# Shaping a minibinder for a LytTR-type domain

The target is an HTH LytTR-type domain-containing protein from Prevotellaceae, or possibly one domain of it. The site combines a helical face near the end of its chain with a strand and the adjoining loop.

Target sequence: MAKLFFNTRDELTVVDSEEIAVIQANGNYSKILTIYRKEIMLSSGISKVEQTLKSIKEKKSKFVRVGRSLIVNHSFLQKIDLLKQQMLLSCKGNEIRINVSKKTLRVYKDAIATSIKIKNNETVHIGDRGESTL

Starting binder, 86 residues: NNELRRIIRKILRMMRRVARMRKNGELDDEKRERVLRRLRRKLRRAEEAGADETVLAMYRILIFVLEDDGDIEGFAEIFEEGVENQ

Backbone model:
Amino acid sequence: MAKLFFNTRDELTVVDSEEIAVIQANGNYSKILTIYRKEIMLSSGISKVEQTLKSIKEKKSKFVRVGRSLIVNHSFLQKIDLLKQQMLLSCKGNEIRINVSKKTLRVYKDAIATSIKIKNNETVHIGDRGESTL
Amino acid sequence: NNELRRIIRKILRMMRRVARMRKNGELDDEKRERVLRRLRRKLRRAEEAGADETVLAMYRILIFVLEDDGDIEGFAEIFEEGVENQ
């Protein structure tokens, strides 16, 4: 289990990175929302939090900053709902739902769809000479 | 096909170069705008050439992420899962 240490002048906060579902900007502060719905406020801005997440030696969770104010644990993504402007994240039977702008969700959804297309192109080249990607 | 794969990998290499600039603090507003202008030209030329929708989507996503000062490395990792996740 990778623990993250957020050390400031007046405070040390320790967070299990495998429990983090999202991180949201809140002015000059950041709010971590765990998959268990615990909220943890950090006195560090979201860019510093992003730097800390990028320094993890073992990358068991894939954190992606999908917009100026939001970092998502990509490993927990279950659903993007453009009409409701919501994202559903889940892990080990726990779920959370967050509101995200339609523009950000569209870009994130499109990136995932594009990744699938890239994978299908590689799979056809390597493994399925006699079978199409259909 | 091989041509599409080559173009995709070329775009991924460019994304990695830009991500490295951002990580190193070398991607100031002026350089970001220069990269955006180059990407917009590449997108326009790809559209005019009838490029594959995958290529067009990659350019559009990269442009949006850069306009929002976003996580180019993270989006490159999403795309590379489609390439390297074997």
């Amino acid at each position: 289990m990778a623990k993250l240490f957020f050390n400031t002048r007046d405070e040390l906060t320790v967070v299990d990175s495998e429990e983090i579902a999202v991180i949201q900007a809140n002015g000059n502060y950041s709010k971590i929302l765990t998959i268990y719905r615990k909220e943890i406020m950090l006195s560090s801005g979201i860019s510093k939090v992003e730097q800390t997440l990028k320094s993890i030696k073992e990358k068991k969770s894939k954190f992606v900053r999908v917009g100026r104010s939001l970092i998502v644990n990509h490993s927990f993504l279950q659903k993007i709902d453009l009409l409701k402007q919501q994202m559903l994240l889940s892990c080990k039977g726990n779920e959370i739902r967050i509101n995200v702008s339609k523009k950000t969700l569209r870009v994130y959804k499109d990136a995932i769809a594009t990744s699938i297309k890239i994978k299908n192109n590689e799979t056809v080249h390597i493994g399925d000479r006699g079978e199409s990607t259909l | 096909n091989n041509e599409l794969r080559r173009i995709i990998r070329k775009i991924l290499r460019m994304m990695r170069r830009v991500a490295r600039m951002r990580k190193n603090g070398e991607l100031d507003d002026e350089k970001r705008e220069r990269v955006l202008r180059r990407l917009r030209r590449k997108l326009r030329r790809a559209e005019e050439a009838g490029a594959d929708e995958t290529v067009l989507a990659m350019y559009r996503i990269l442009i949006f992420v850069l306009e929002d000062d976003g996580d180019i490395e993270g989006f490159a990792e999403i795309f590379e899962e489609g390439v390297e996740n074997q």

Every structure and outcome here comes from computation, and none has been measured.

## The ends of the binder and nearby helices

Where does N2S+G74I+Q86W stand against the starting design? The binder's Asn2 has no lasting contact, Gly74 grazes target Lys54 and Val64, and Gln86 brushes target Glu122. The mutant is predicted to fall far behind. It has no reliable placement on the target, so the cause stays unclear.

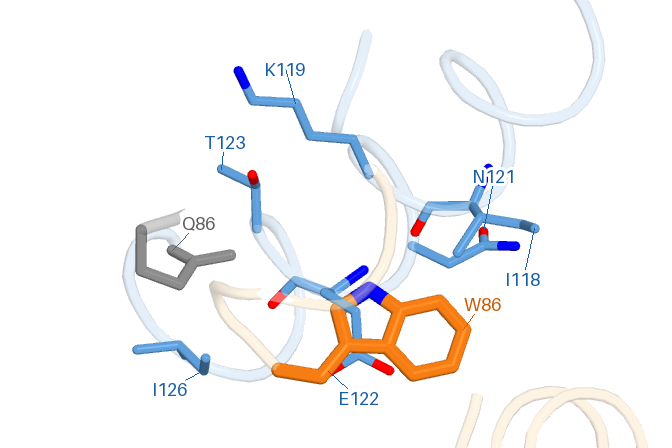
Q86W laid onto the earlier pose near target Lys119 and Glu122, with the old side chain gray, the new one orange and target residues blue. Here and below, any dashes link polar atoms that lie close in one sampled model; a bond that most other predictions lack is treated as absent in the text.

How does V65Y+D71E bind? The binder's Val65 skims target Val107, while Asp71 forms a salt bridge with target Lys54 and a hydrogen bond to the backbone of target Arg65. Predicted binding is far weaker. No convincing complex emerges, and either mutation could be responsible.

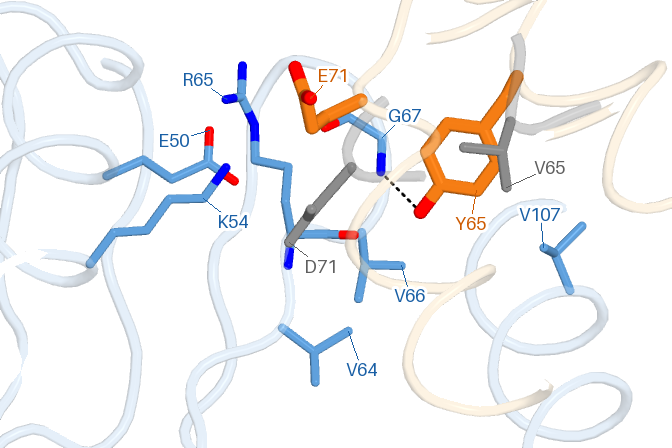
V65Y+D71E beside target Lys54, Arg65 and Val107.

Does I8W leave binding intact? The binder's Ile8 rests against target Ile118. No, predicted binding suffers badly. Tryptophan still reaches Ile118, but the binder shifts and its Arg22 loses a salt bridge to target Glu50. The ring is probably too bulky here.

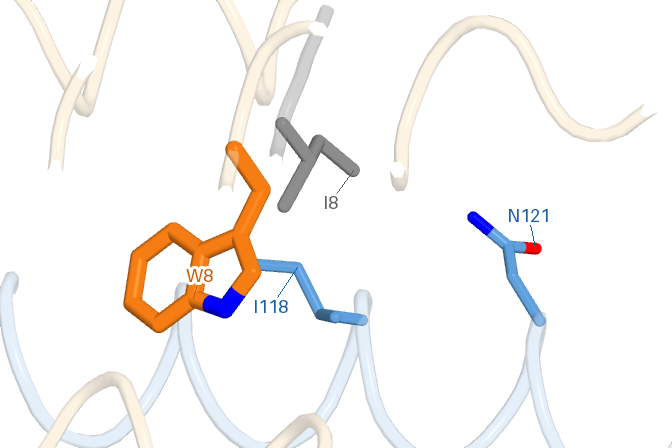
I8W next to target Ile118 and Asn121.

Where does T54E stand? The binder's Thr54 lightly touches target Thr114, Lys117 and Ile118. The mutant is predicted to trail the starting design. Glutamate meets Lys117 and Ile118 and hydrogen-bonds to target Asn121, but the binder's Met58 and Phe79 lose Ile118. A charge may sit poorly beside this greasy patch.

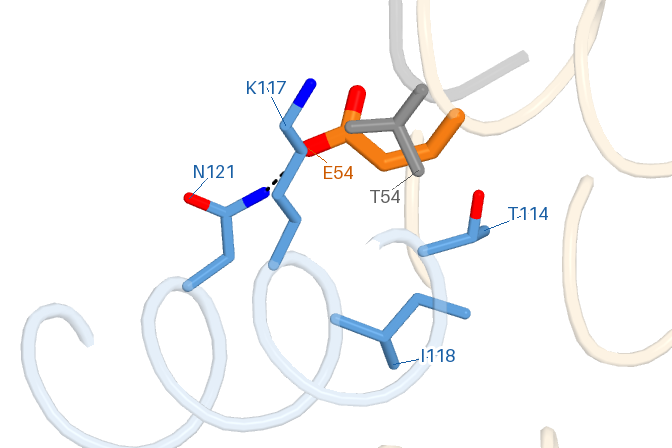
T54E among target Lys117, Ile118 and Asn121.

## Along the target's strand and loop

How does R5M+R22K+F75Y bind? The binder's Arg5 grazes the target around Asn121, Arg22 pairs with target Glu50, and Phe75 nestles among target Val64, Val66, Val107 and Ala111. Predicted binding is about the same, so the starting design stays. Tyr75 hydrogen-bonds to the Val66 backbone, but Lys22 makes no lasting contact, Met5 remains marginal and the binder shifts. Gains and losses may cancel.

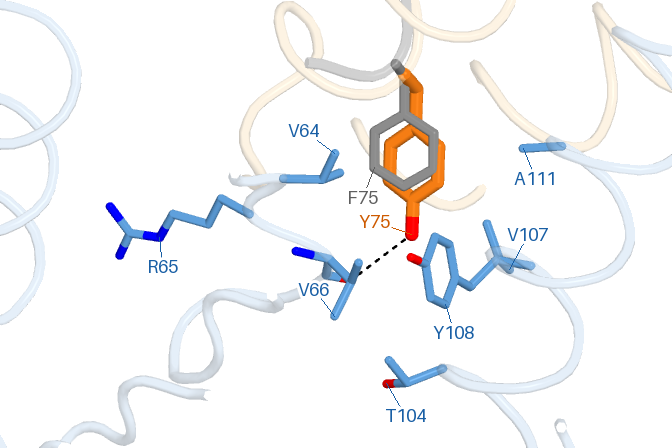
F75Y near target Val66, Val107 and Tyr108.

Does R22K+D68N+G70A leave binding intact? The binder's Arg22 pairs with target Glu50 while lying near the like charge of target Arg65. Its Asp68 brushes target Gly67 and Arg68, and Gly70 has no steady partner. Yes, predicted binding improves, and this becomes the best design so far.

Lys22 gives up the salt bridge, Asn68 settles against target Arg68, and Ala70 skims the strand. The binder's Glu67 also gains a hydrogen bond from its backbone to Arg68. A closer fit along this edge may explain the gain, though no single mutation can take the credit.

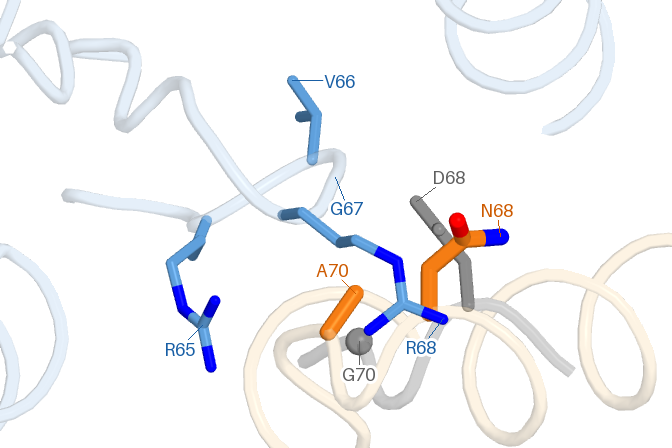
D68N+G70A along target Arg65, Val66, Gly67 and Arg68.

Where does I78Y stand against this new best? The binder's Ile78 fits among target Val64, His74, Tyr108, Ala111 and Ile112. The mutant is predicted to land far behind. Tyrosine reaches target Ser115 but loses Val64 and Tyr108, suggesting that a long, flat ring cannot fill the pocket as branched isoleucine does.

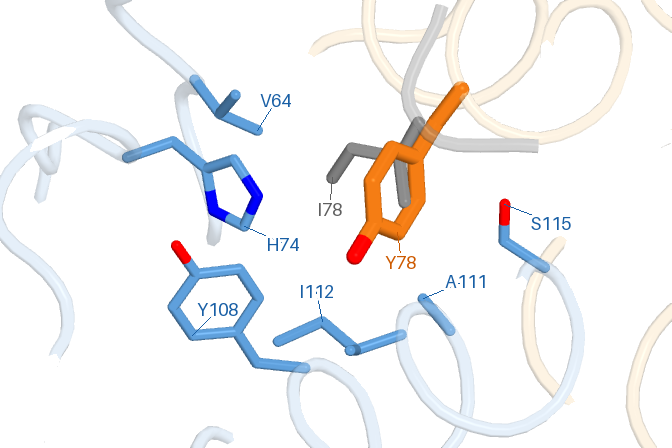
I78Y amid target Val64, His74, Tyr108 and Ser115.

How does F75Y alone bind? In the best design so far, the binder's Phe75 contacts target Val64, Val66 and Ala111. The mutant is predicted to bind more tightly and is carried forward. Tyrosine keeps those contacts, adds target Val107 and Tyr108, and hydrogen-bonds to the Val66 backbone.

Its hydroxyl probably anchors the ring while preserving the nonpolar fit. The earlier mutant containing F75Y was only level, so the surrounding sequence seems to matter.

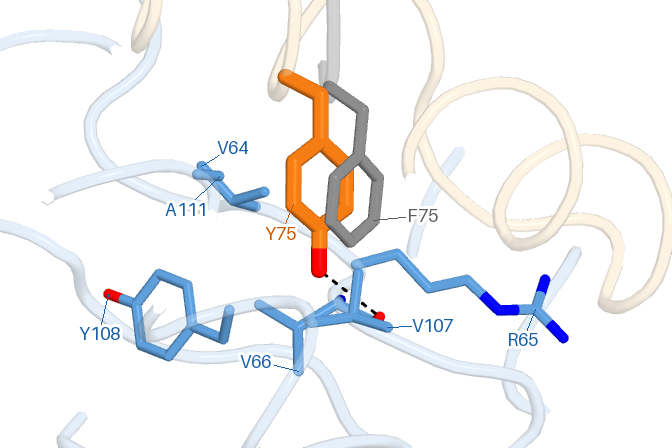
F75Y between target Val64, Val66, Val107 and Tyr108.

Does D71E+E77S+E84Q leave binding intact? The binder's Asp71 pairs with target Lys54 and bonds backbone to backbone with target Arg65, while Glu77 and Glu84 have no steady partners. No, predicted binding drops sharply.

Glu71 loses both links yet stays near the negative charge of target Glu50, and Ser77 and Gln84 add no contacts. The longer acid may not fit this loop. Both mutants containing D71E fare badly, although neither isolates it.

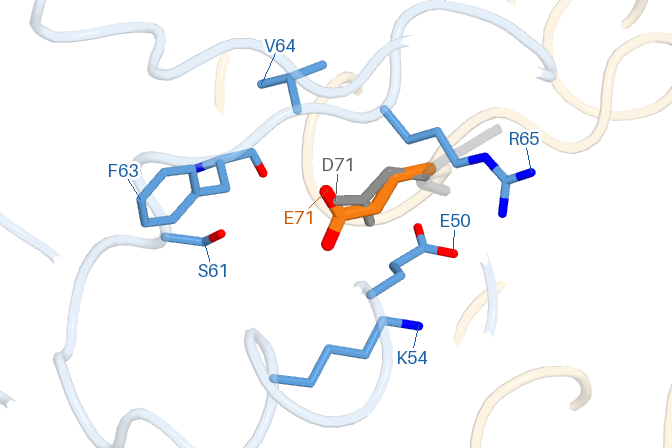
D71E near target Glu50, Lys54 and Arg65.

Where does L4T+N68E+G74Y stand? The binder's Leu4 leans on target Asn121, Asn68 lies against target Arg68, and Gly74 grazes target Val64. The mutant is predicted to fall behind the best design so far.

Glu68 gains a salt bridge to Arg68 and Tyr74 hydrogen-bonds to target His74, while Thr4 keeps only slight contact. The binder shifts, separating its Ile8 from target Ile118 and its Phe64 and Ala70 from target Gly67. The new bonds apparently cannot repay that disturbance.

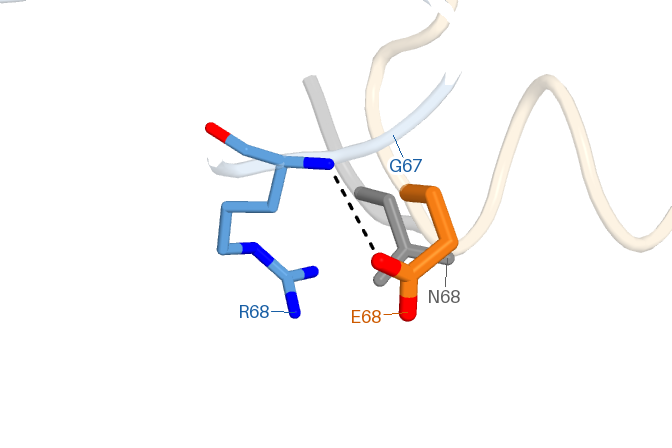
N68E beside target Gly67 and Arg68.

## Across the target's helical face

How does E53W+A70F+G82D bind? The binder's Glu53 brushes target Lys117, Ala70 sits against target Gly67, and the Gly82 backbone hydrogen-bonds to target Ser115 and Lys119. Predicted binding is far weaker.

The binder adopts a different pose, with Trp53 by target Arg65 and Arg68, Phe70 on Ser115, and Asp82 without a partner. Larger side chains at the close-fitting positions 70 and 82 may rule out the original arrangement.

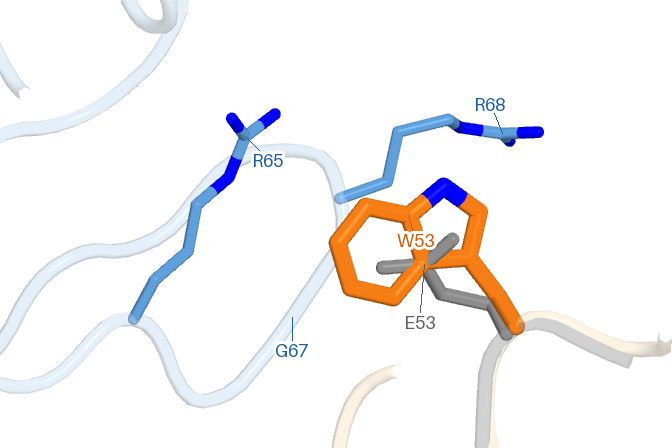
E53W near target Arg65, Gly67 and Arg68, with the old binder laid onto the new pose.

Does I78N leave binding intact? The binder's Ile78 occupies the largely nonpolar pocket lined by target Val64, Tyr108, Ala111 and Ile112. No, predicted binding is severely impaired, and no dependable pose remains. Asparagine is probably too small and polar for the pocket. With tyrosine also faring poorly, both shape and greasiness appear to count.

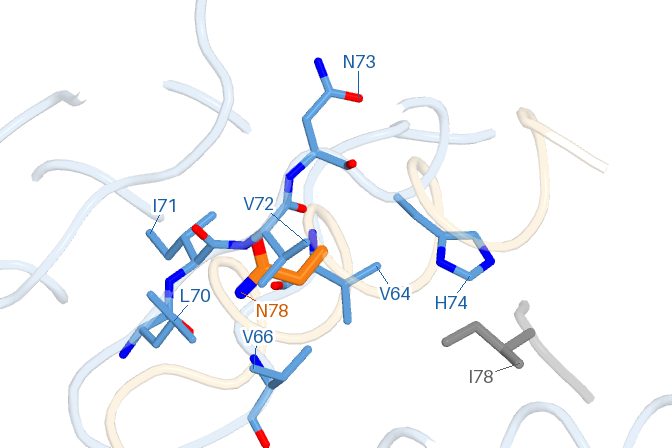
I78N laid onto the earlier pose near target Val64, Val66 and His74.

Where does T54I+E77N stand? The binder's Thr54 only skims target Lys117, Ile118 and their neighbors, and Glu77 has no steady contact. The mutant is predicted to move ahead and becomes the best design so far.

Ile54 presses against Lys117 and Ile118, while Asn77 still has no partner. Added nonpolar contact is the likeliest reason, consistent with glutamate's poor showing at 54, although E77N may contribute.

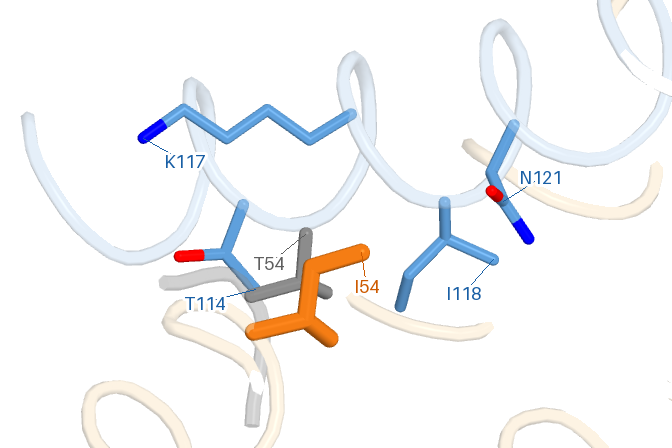
T54I against target Lys117 and Ile118.

How does N1S+D52S bind? The binder's Asn1 touches and hydrogen-bonds to target His125, whereas Asp52 makes no lasting contact. Predicted binding is about equal, and the mutations are not kept. Ser1 merely grazes target Asn121, Ser52 remains unpartnered, and the binder's Arg5 gains a salt bridge to target Glu122. Contacts at this edge seem interchangeable.

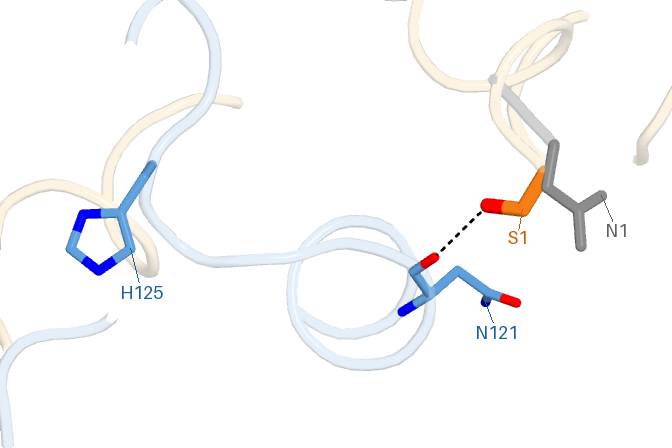
N1S near target Asn121 and His125.

Does F64A+Y75F leave binding intact? The binder's Phe64 spans target Gly67, Lys103, Thr104 and Val107, and Tyr75 bonds to the backbone of target Val66. No, predicted binding weakens. Ala64 reaches only Val107, while Phe75 keeps its nonpolar contacts but lacks the hydrogen bond. Losing the hydroxyl fits the earlier F75Y result, and the missing ring at 64 may add to the cost.

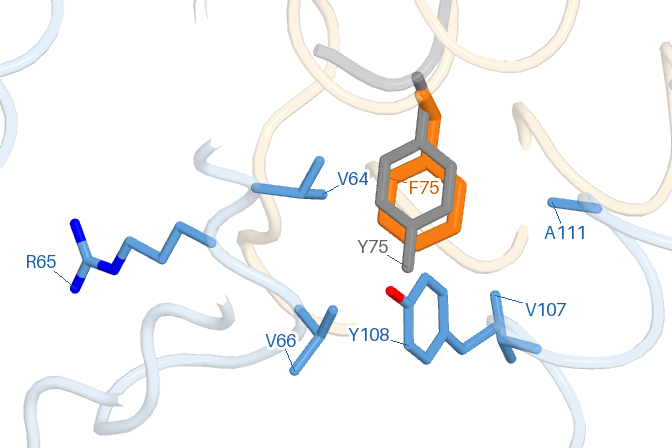
Y75F among target Val64, Val66, Val107 and Tyr108.

Where does K23A stand? The binder's Lys23 makes no lasting contact with the target. The mutant is predicted to be about level and is not kept. Alanine has no partner either, as expected away from the interface, and the binder's Asp71 and Tyr75 lose touch with target Val64 at no apparent cost.

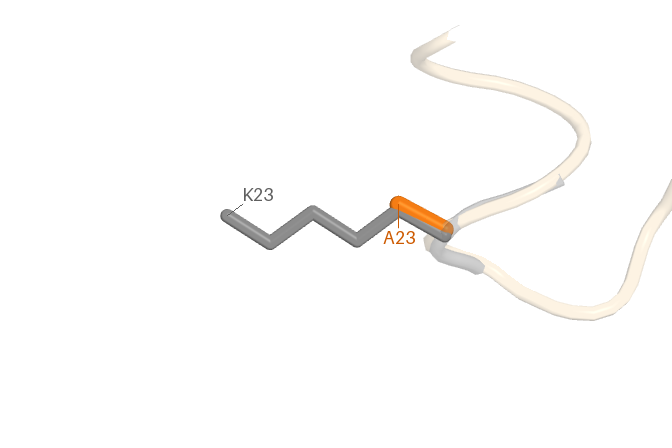
K23A, with no target residue close enough to be drawn.

## The whole interface

The best design overall carries R22K+T54I+D68N+G70A+F75Y+E77N. It is predicted to bind far better than the starting design, with a confidently modelled interface.

Final sequence: NNELRRIIRKILRMMRRVARMKKNGELDDEKRERVLRRLRRKLRRAEEAGADEIVLAMYRILIFVLENDADIEGYANIFEEGVENQ

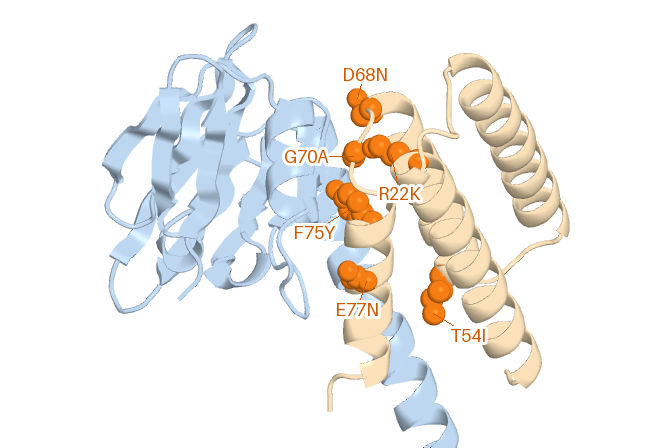
The final complex, with the target pale blue, the binder pale orange and side chains that differ from the start as orange spheres.

The predictions favor a closely fitted nonpolar core. Binder position 78 suits isoleucine, and position 75 suits tyrosine, whose hydroxyl reaches the backbone of target Val66. The binder's Ile61, Phe64 and Phe79 cover more of the target's helix, while its Ile8, Ile54 and Val83 surround target Ile118. Along the target's strand and loop, the favored binder has Asn68, a small Ala70 and a short, acidic Asp71 paired with target Lys54.

The clearest things to avoid are tryptophan at binder position 8, glutamate at 54, and tyrosine or asparagine at 78. Evidence from combined mutations also argues against lengthening Asp71, trimming Phe64 or adding bulk at 70, 74 and 82. Extra hydrogen bonds and salt bridges are not predicted to pay off when they come at the expense of the surrounding fit.